# Fitting a minibinder to a Cohaesibacter ferredoxin

An arginine on one strand of this Cohaesibacter ferredoxin offers a binder two things: a charged tip to pair with and a long stem to rest against. Hydrophobic, polar and other charged residues complete the site.

Target sequence: MQQLRDELDQCGFFLRGGFHPAPADDVPPLPDGQSTRTILLIGSVGPHMWRAFQKDRRASPDPLDDWTARKLAAMAKQIGAHAVFPFDRPYYPFQRWVKKAGNCFQSPLRIEIHPVYGLWHATRGALLFSERLALPKAEKAQHPCKACVGTPCLHVCPVGAFSAKGLDIALCATHLAGPDSEDCMTNGCLARRACPVGRDYQLLPEQAAFHMQALRKYHAEII

Starting binder, 64 residues: MKLTKEQIKEGVEILQQFGLIDGPPTEKELEFIVRNIAKYSKDFKELKKKLERILIFIQKYFYM

In silico complex, binder last:
């Protein structure tokens, strides 16, 4: 476990937690058909991963996803695990898996909020094991939004894309494609940046812009 | 375009491929997405194609 944590940290990843799957969790078997008896969730925090990715990235249509797959698949092979990713098709229920592993809560933006990292973390993949591994005990934490005053994340979007009904994807996509999106495209989603939790982990502007370009890329296919 | 209840259900099922059970987007939020994208679609066939593409947007949104 400590050796895995050290290797993950070198790539700017961290171990989010894990669980022992039940049938209802829809965790796939390993490629050789063995049952998955342990799943570990792998995440990134703030700029740490971005710096590692930039040193080792390769040109491709999805360079961060490709880099993530390359790094985690190599680690998985070394330890007899199998890596799966949120961008795999057909999609795995990573949101359910992260919820079961603990340590995160739903935010008003629907992105997971971590009590320390705020909104500045993401799930990057999972490692599947045929062995039943000992798991660290989940920490008890309070939902950060219960102490939040005024829910600033719901009130700062320049086009009002967030509401109690959810994210208006068409409104956001139209905005990102239009001339008035420079702040979001350069510095990241204004609603996400308005959250006071975990500000020390905020993405670098370049990193945030990379993600916003990925969102904008699909506007014409949506609208 | 106006949607039948069955067309809305089918559209929600396309978006549920993302594996969002009891989490965001909820079933009500997925229905909201289907209705909003229908405004930009000429028929249900085109709507279904756009909903498949929206899965990619949702994936990028949740994992940025």
């Amino acid at each position: 476990m400590q050796q895995l944590r050290d290797e993950l940290d070198q790539c700017g990843f961290f171990l989010r937690g894990g669980f022992h799957p039940a049938p209802a969790d829809d965790v796939p078997p390993l490629p050789d058909g063995q049952s998955t008896r342990t799943i570990l969730l792998i995440g990134s925090v703030g700029p740490h991963m971005w710096r590692a990715f930039q040193k080792d990235r390769r040109a491709s249509p999805d360079p961060l996803d490709d880099w993530t797959a390359r790094k985690l698949a190599a680690m998985a092979k070394q330890i007899g695990a199998h890596a799966v990713f949120p961008f795999d098709r057909p999609y795995y229920p990573f949101q359910r898996w992260v919820k079961k592993a603990g340590n995160c809560f739903q935010s008003p933006l629907r992105i997971e909020i971590h009590p320390v990292y705020g909104l500045w973390h993401a799930t990057r993949g999972a490692l599947l094991f045929s062995e039943r591994l000992a798991l660290p005990k989940a920490e008890k934490a309070q939902h950060p939004c219960k102490a939040c005053v005024g829910t600033p994340c719901l009130h700062v979007c320049p086009v009002g894309a967030f509401s109690a009904k959810g994210l208006d994807i068409a409104l956001c996509a139209t905005h990102l494609a239009g001339p008035d999106s420079e702040d979001c495209m350069t510095n990241g989603c204004l609603a996400r940046r308005a959250c006071p939790v975990g500000r020390d982990y905020q993405l670098l502007p370049e990193q945030a812009a990379f993600h916003m370009q990925a969102l904008r890329k699909y506007h014409a296919e949506i609208i | 375009m106006k949607l039948t209840k069955e067309q809305i259900k089918e559209g929600v099922e396309i978006l549920q491929q993302f594996g969002l059970i009891d989490g965001p987007p909820t079933e009500k939020e997925l229905e909201f997405i289907v209705r909003n994208i229908a405004k930009y679609s000429k028929d249900f066939k085109e709507l279904k194609k756009k909903l498949e593409r929206i899965l990619i947007f949702i994936q990028k949104y949740f994992y940025m």

That arginine is target R110. All structures and outcomes here are computed, and none is measured. Each candidate is built on and compared with the current lead, initially the starting binder.

## 1. Position 40

What does Y to A at position 40 do?

Result: Predicted affinity decreases sharply. This helix 2 tyrosine lies against target A170 and I223. With alanine, no reliable bound arrangement emerges, suggesting that the ring helps seat the binder.

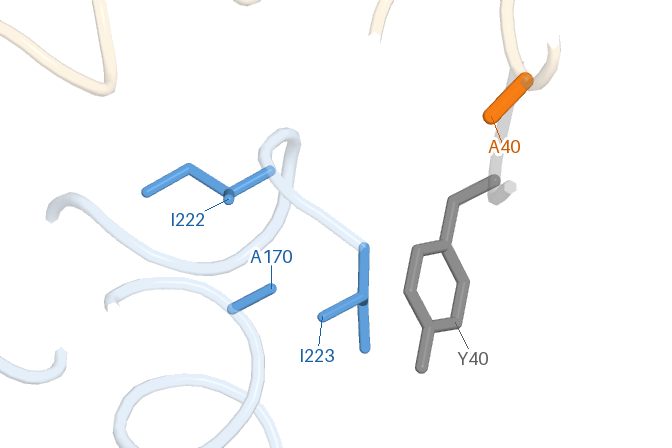
Y to A at position 40 near target A170 and I223, with the old side chain gray, the new orange and target residues blue. Only one of the repeated predictions is pictured each time, with dashes for its possible hydrogen bonds; a bond that most other predictions lack is treated as absent in the text.

## 2. Position 33

Does I to L at position 33 matter?

Result: Predicted affinity is about the same, so isoleucine stays. Both isomers reach from helix 2 to target I169, which apparently accepts either branching pattern.

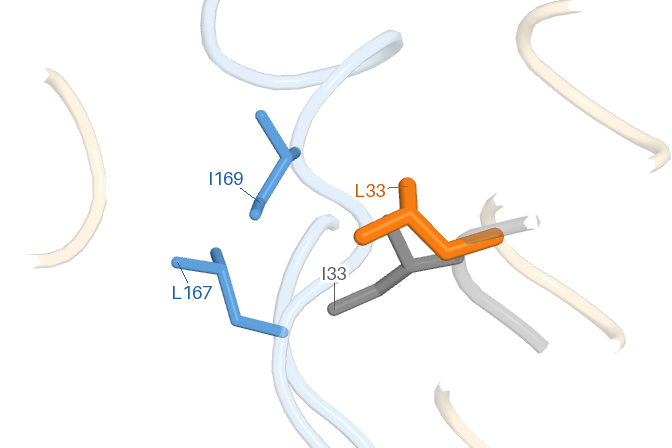
I to L at position 33, beside target L167 and I169.

## 3. Position 62

How does F to I at position 62 fare?

Result: Predicted affinity holds steady, and the current lead stands. In helix 3, phenylalanine touches target Q95, R110 and I111, while isoleucine keeps only Q95. New contacts elsewhere, including a salt bridge from binder D22 to target R96, may compensate.

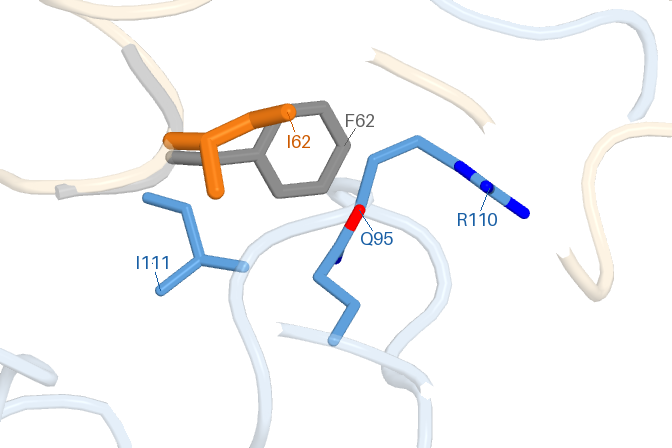
F to I at position 62, with target Q95, R110 and I111.

## 4. Position 57

What follows from F to W at position 57?

Result: Predicted affinity increases, making this the current lead. The larger ring on helix 3 retains target L167, I169 and L215 and adds C172 and I222. It also donates a hydrogen bond to the L215 backbone, which phenylalanine's ring cannot do.

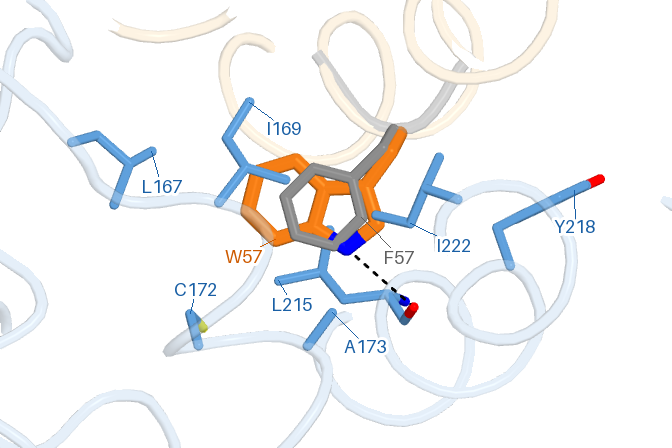
F to W at position 57, among target L167, I169, C172, L215 and I222.

## 5. Positions 22, 33 and 36

What about D to S at position 22, I to T at position 33 and N to Y at position 36?

Result: A large decrease in predicted affinity rules this candidate out. Binder Y36 keeps the hydrogen bond to target D168 and adds packing, but the more polar T33 loses target I169. In the binder's loop, S22 only grazes target Q95. No single mutation can be blamed.

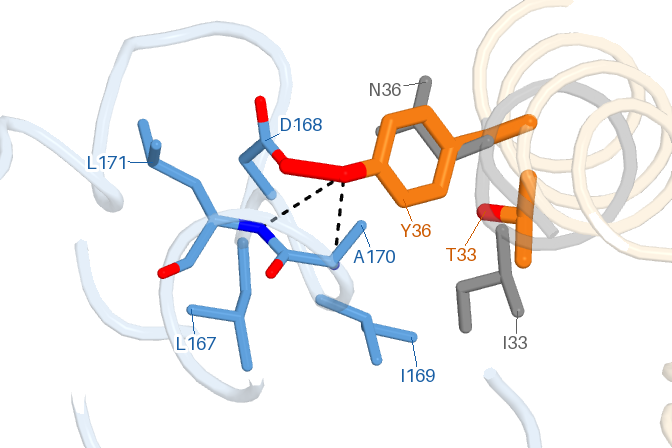
N to Y at position 36 and I to T at position 33, near target D168, I169 and A170.

## 6. Position 25

What does P to F at position 25 bring?

Result: Predicted affinity increases, and the mutation is kept. The loop proline has no lasting target contact, whereas phenylalanine rests on target R110. Aromatic rings pair well with arginine, which may explain the gain.

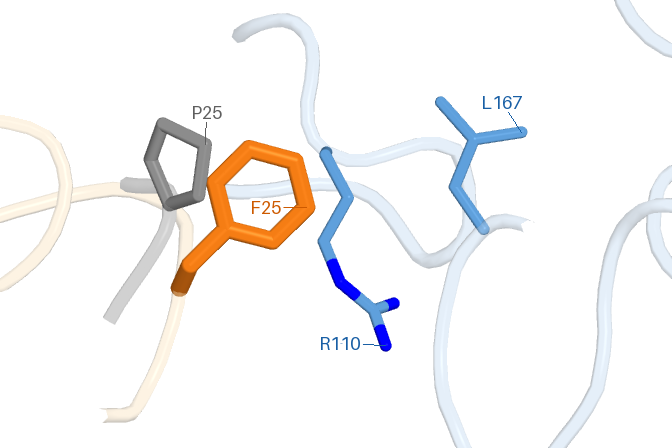
P to F at position 25, beside target R110 and L167.

## 7. Positions 32, 33 and 40

How do F to L at position 32, I to T at position 33 and Y to V at position 40 combine?

Result: Together they decrease predicted affinity and are dropped. Position 32 loses target K165 and D168, position 33 loses I169, and valine only brushes I222 and I223. Helix 2 probably suffers from this thinner packing.

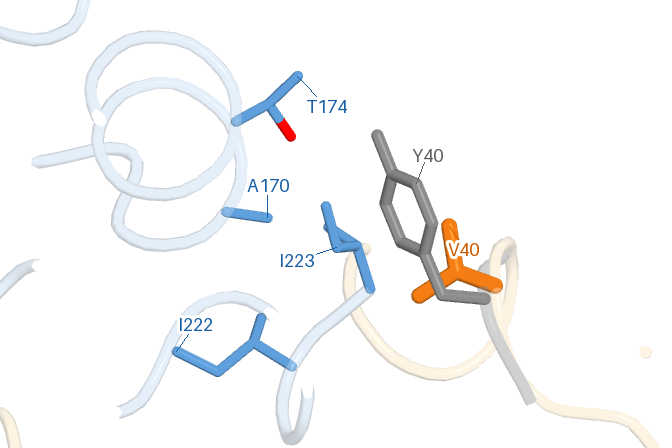
Y to V at position 40, with target A170, I222 and I223.

## 8. Positions 25, 57 and 63

What happens with F to E at position 25, W to F at position 57 and Y to L at position 63?

Result: Predicted affinity decreases steeply, so the current lead stays. Despite its charge, glutamate forms no stable pair with target R110. Position 57 loses target L167, and leucine 63 gives up target F94, Q95 and T123. Each loss may contribute.

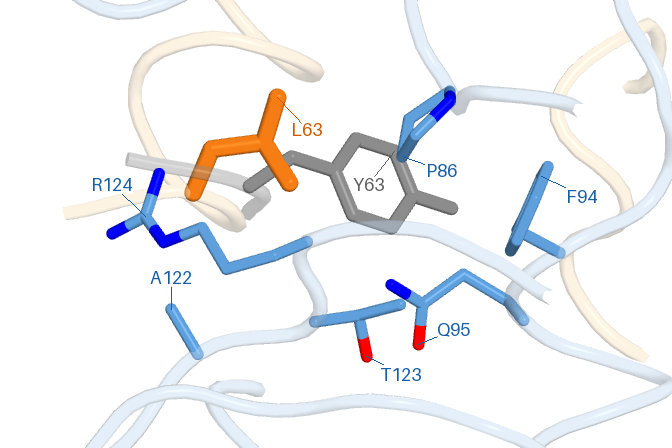
Y to L at position 63, among target P86, F94, Q95 and T123.

## 9. Position 61

What is the effect of Y to A at position 61?

Result: Predicted affinity decreases, and tyrosine is retained. From helix 3, its ring meets hydrophobic target residues I111, F162 and L167, while its hydroxyl bonds to the L109 backbone. Alanine seems too short for either job.

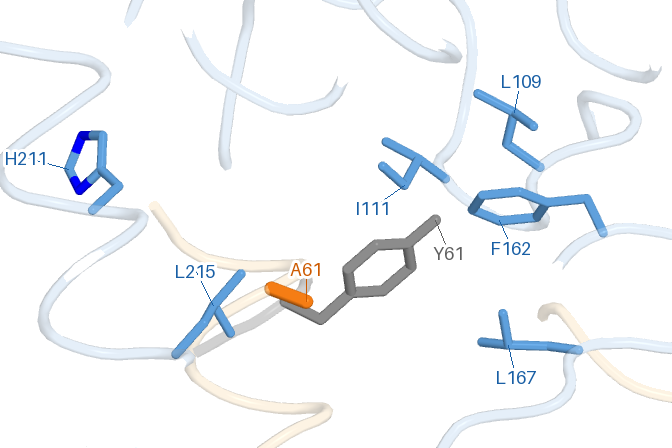
Y to A at position 61, near target L109, I111, F162 and L167.

## 10. Position 25

Does F to W at position 25 make a difference?

Result: Predicted affinity hardly moves, so phenylalanine remains. Tryptophan also lies on target R110 and adds a hydrogen bond to its backbone. Binder F62 loses contact with that arginine, perhaps offsetting the addition.

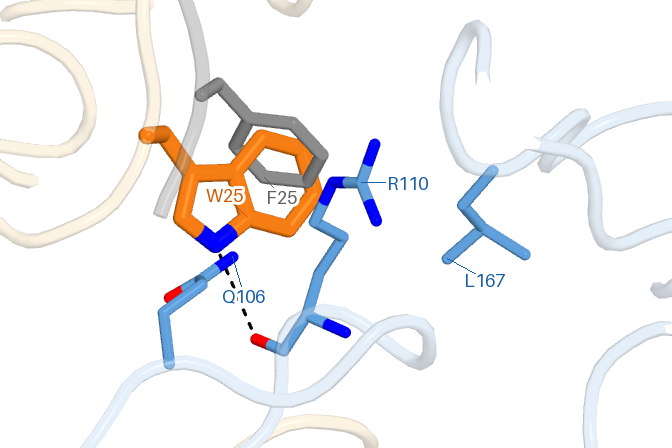
F to W at position 25, beside target Q106, R110 and L167.

## 11. Position 57

What does W to F at position 57 do alone?

Result: This reversal decreases predicted affinity, and tryptophan stays. The smaller ring keeps target I169, L215 and I222 but loses L167. Tryptophan's hydrogen bond is already absent in the current lead, so its advantage probably lies in bulk.

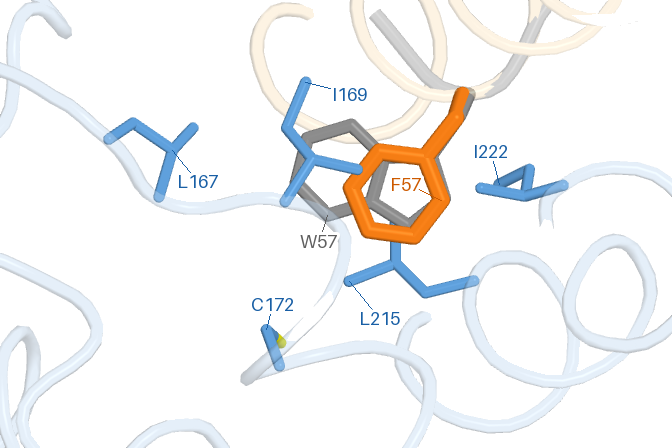
W to F at position 57, with target L167, I169, L215 and I222.

## 12. Position 19

How about G to F at position 19?

Result: Predicted affinity is essentially unchanged, and glycine remains. Where the loop glycine only skims the target, phenylalanine covers target Y91, Y92 and P93. However, binder F18 loses its backbone hydrogen bonds to target F94 and Q95, suggesting an even trade.

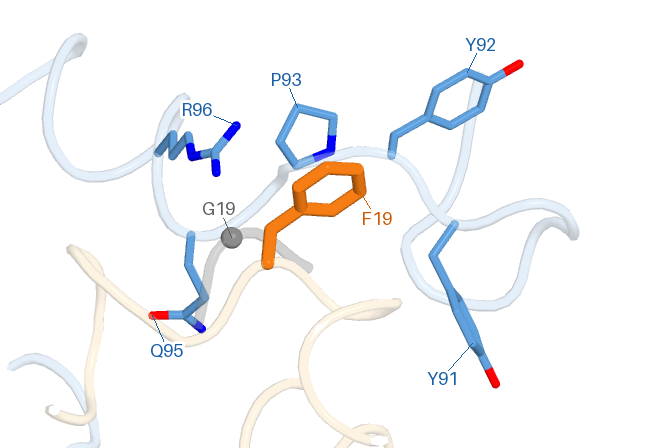
G to F at position 19, near target Y91, Y92 and P93.

## 13. Positions 18, 19 and 22

What comes of F to L at position 18, G to Q at position 19 and D to L at position 22?

Result: Predicted affinity decreases greatly, and none is kept. Position 18, in helix 1, loses target Y91 and the backbone bonds to F94 and Q95. Glutamine finds no stable partner, and position 22 leaves target R96 and K99. The whole segment appears dislodged.

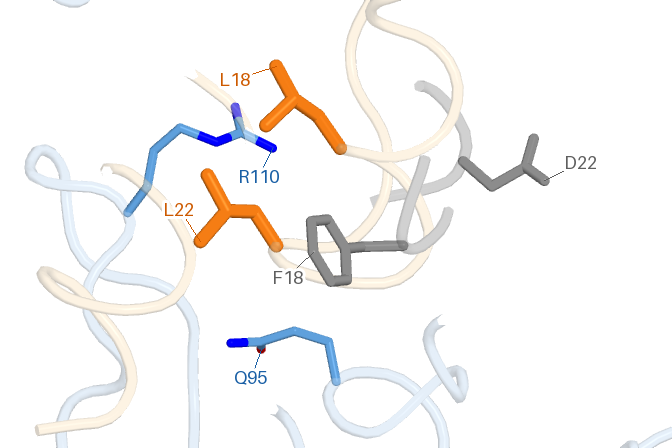
F to L at position 18 and D to L at position 22 near target Q95 and R110, with the old binder overlaid on the new pose.

## 14. Positions 16, 62 and 63

How do Q to D at position 16, F to L at position 62 and Y to N at position 63 fare?

Result: Predicted affinity increases, and all three carry forward. In helix 1, aspartate replaces an unengaged glutamine and forms a salt bridge with target R96. Leucine preserves phenylalanine's contacts. Asparagine sheds the ring's packing but bonds to the target T123 backbone, while its own backbone still holds target R124. Their separate contributions are unknown.

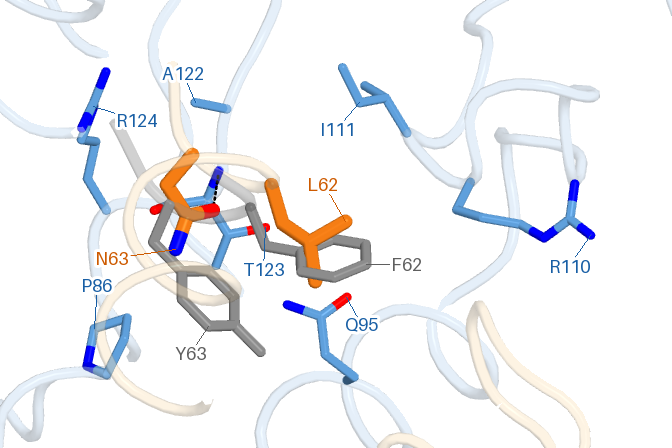
Y to N at position 63 and F to L at position 62, among target Q95, R110, T123 and R124.

## 15. Position 53

What does R to V at position 53 change?

Result: An increase in predicted affinity makes this the current lead. Helix 3 gives up a salt bridge to target E221, and valine nestles against both E221 and Y218. Compact nonpolar packing may be worth more here than the charge pair.

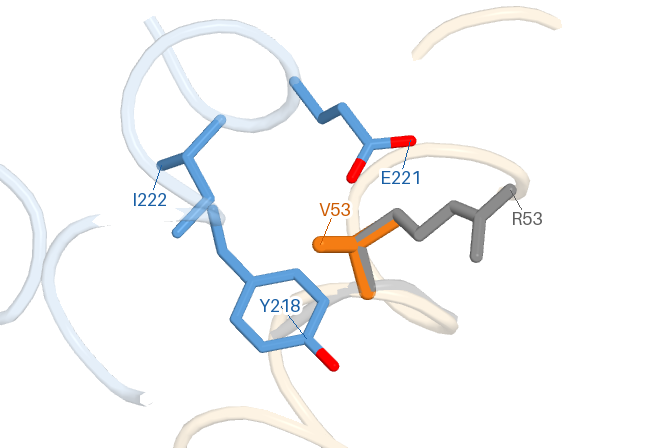
R to V at position 53, beside target Y218 and E221.

## What this target wants

Candidate 15 is the best overall, with predicted affinity far above the start. It carries D16, F25, V53, W57, L62 and N63.

Final sequence: MKLTKEQIKEGVEILDQFGLIDGPFTEKELEFIVRNIAKYSKDFKELKKKLEVILIWIQKYLNM

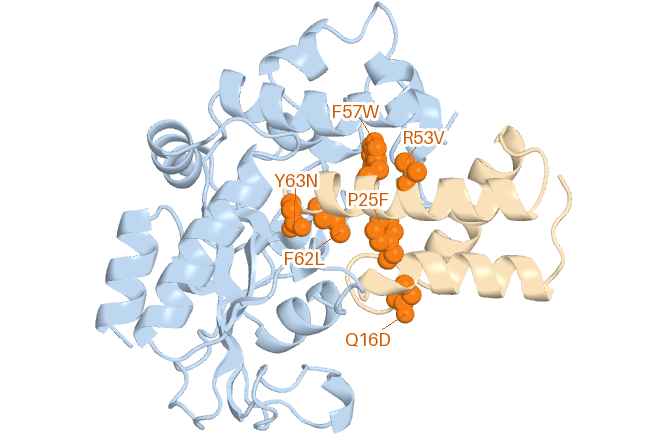
The final complex, with the target pale blue, the binder pale orange and side chains that differ from the start as orange spheres.

The predictions favor aromatic anchors on the binder: tryptophan at 57 and tyrosine at 61 for the hydrophobic patch around target L167, tyrosine at 40 for target A170 and I223, and phenylalanine or tryptophan at 25 for target R110. They prefer valine to arginine at 53 and accept leucine or isoleucine at 33 and 62. Aspartate at 16, leucine at 62 and asparagine at 63 are favored as a set.

They argue against alanine at 40 or 61, a smaller ring at 57, and combined mutations that strip packing from helix 2 or unsettle binder positions 18 to 22. Added contacts may bring no predicted gain when others are lost in exchange.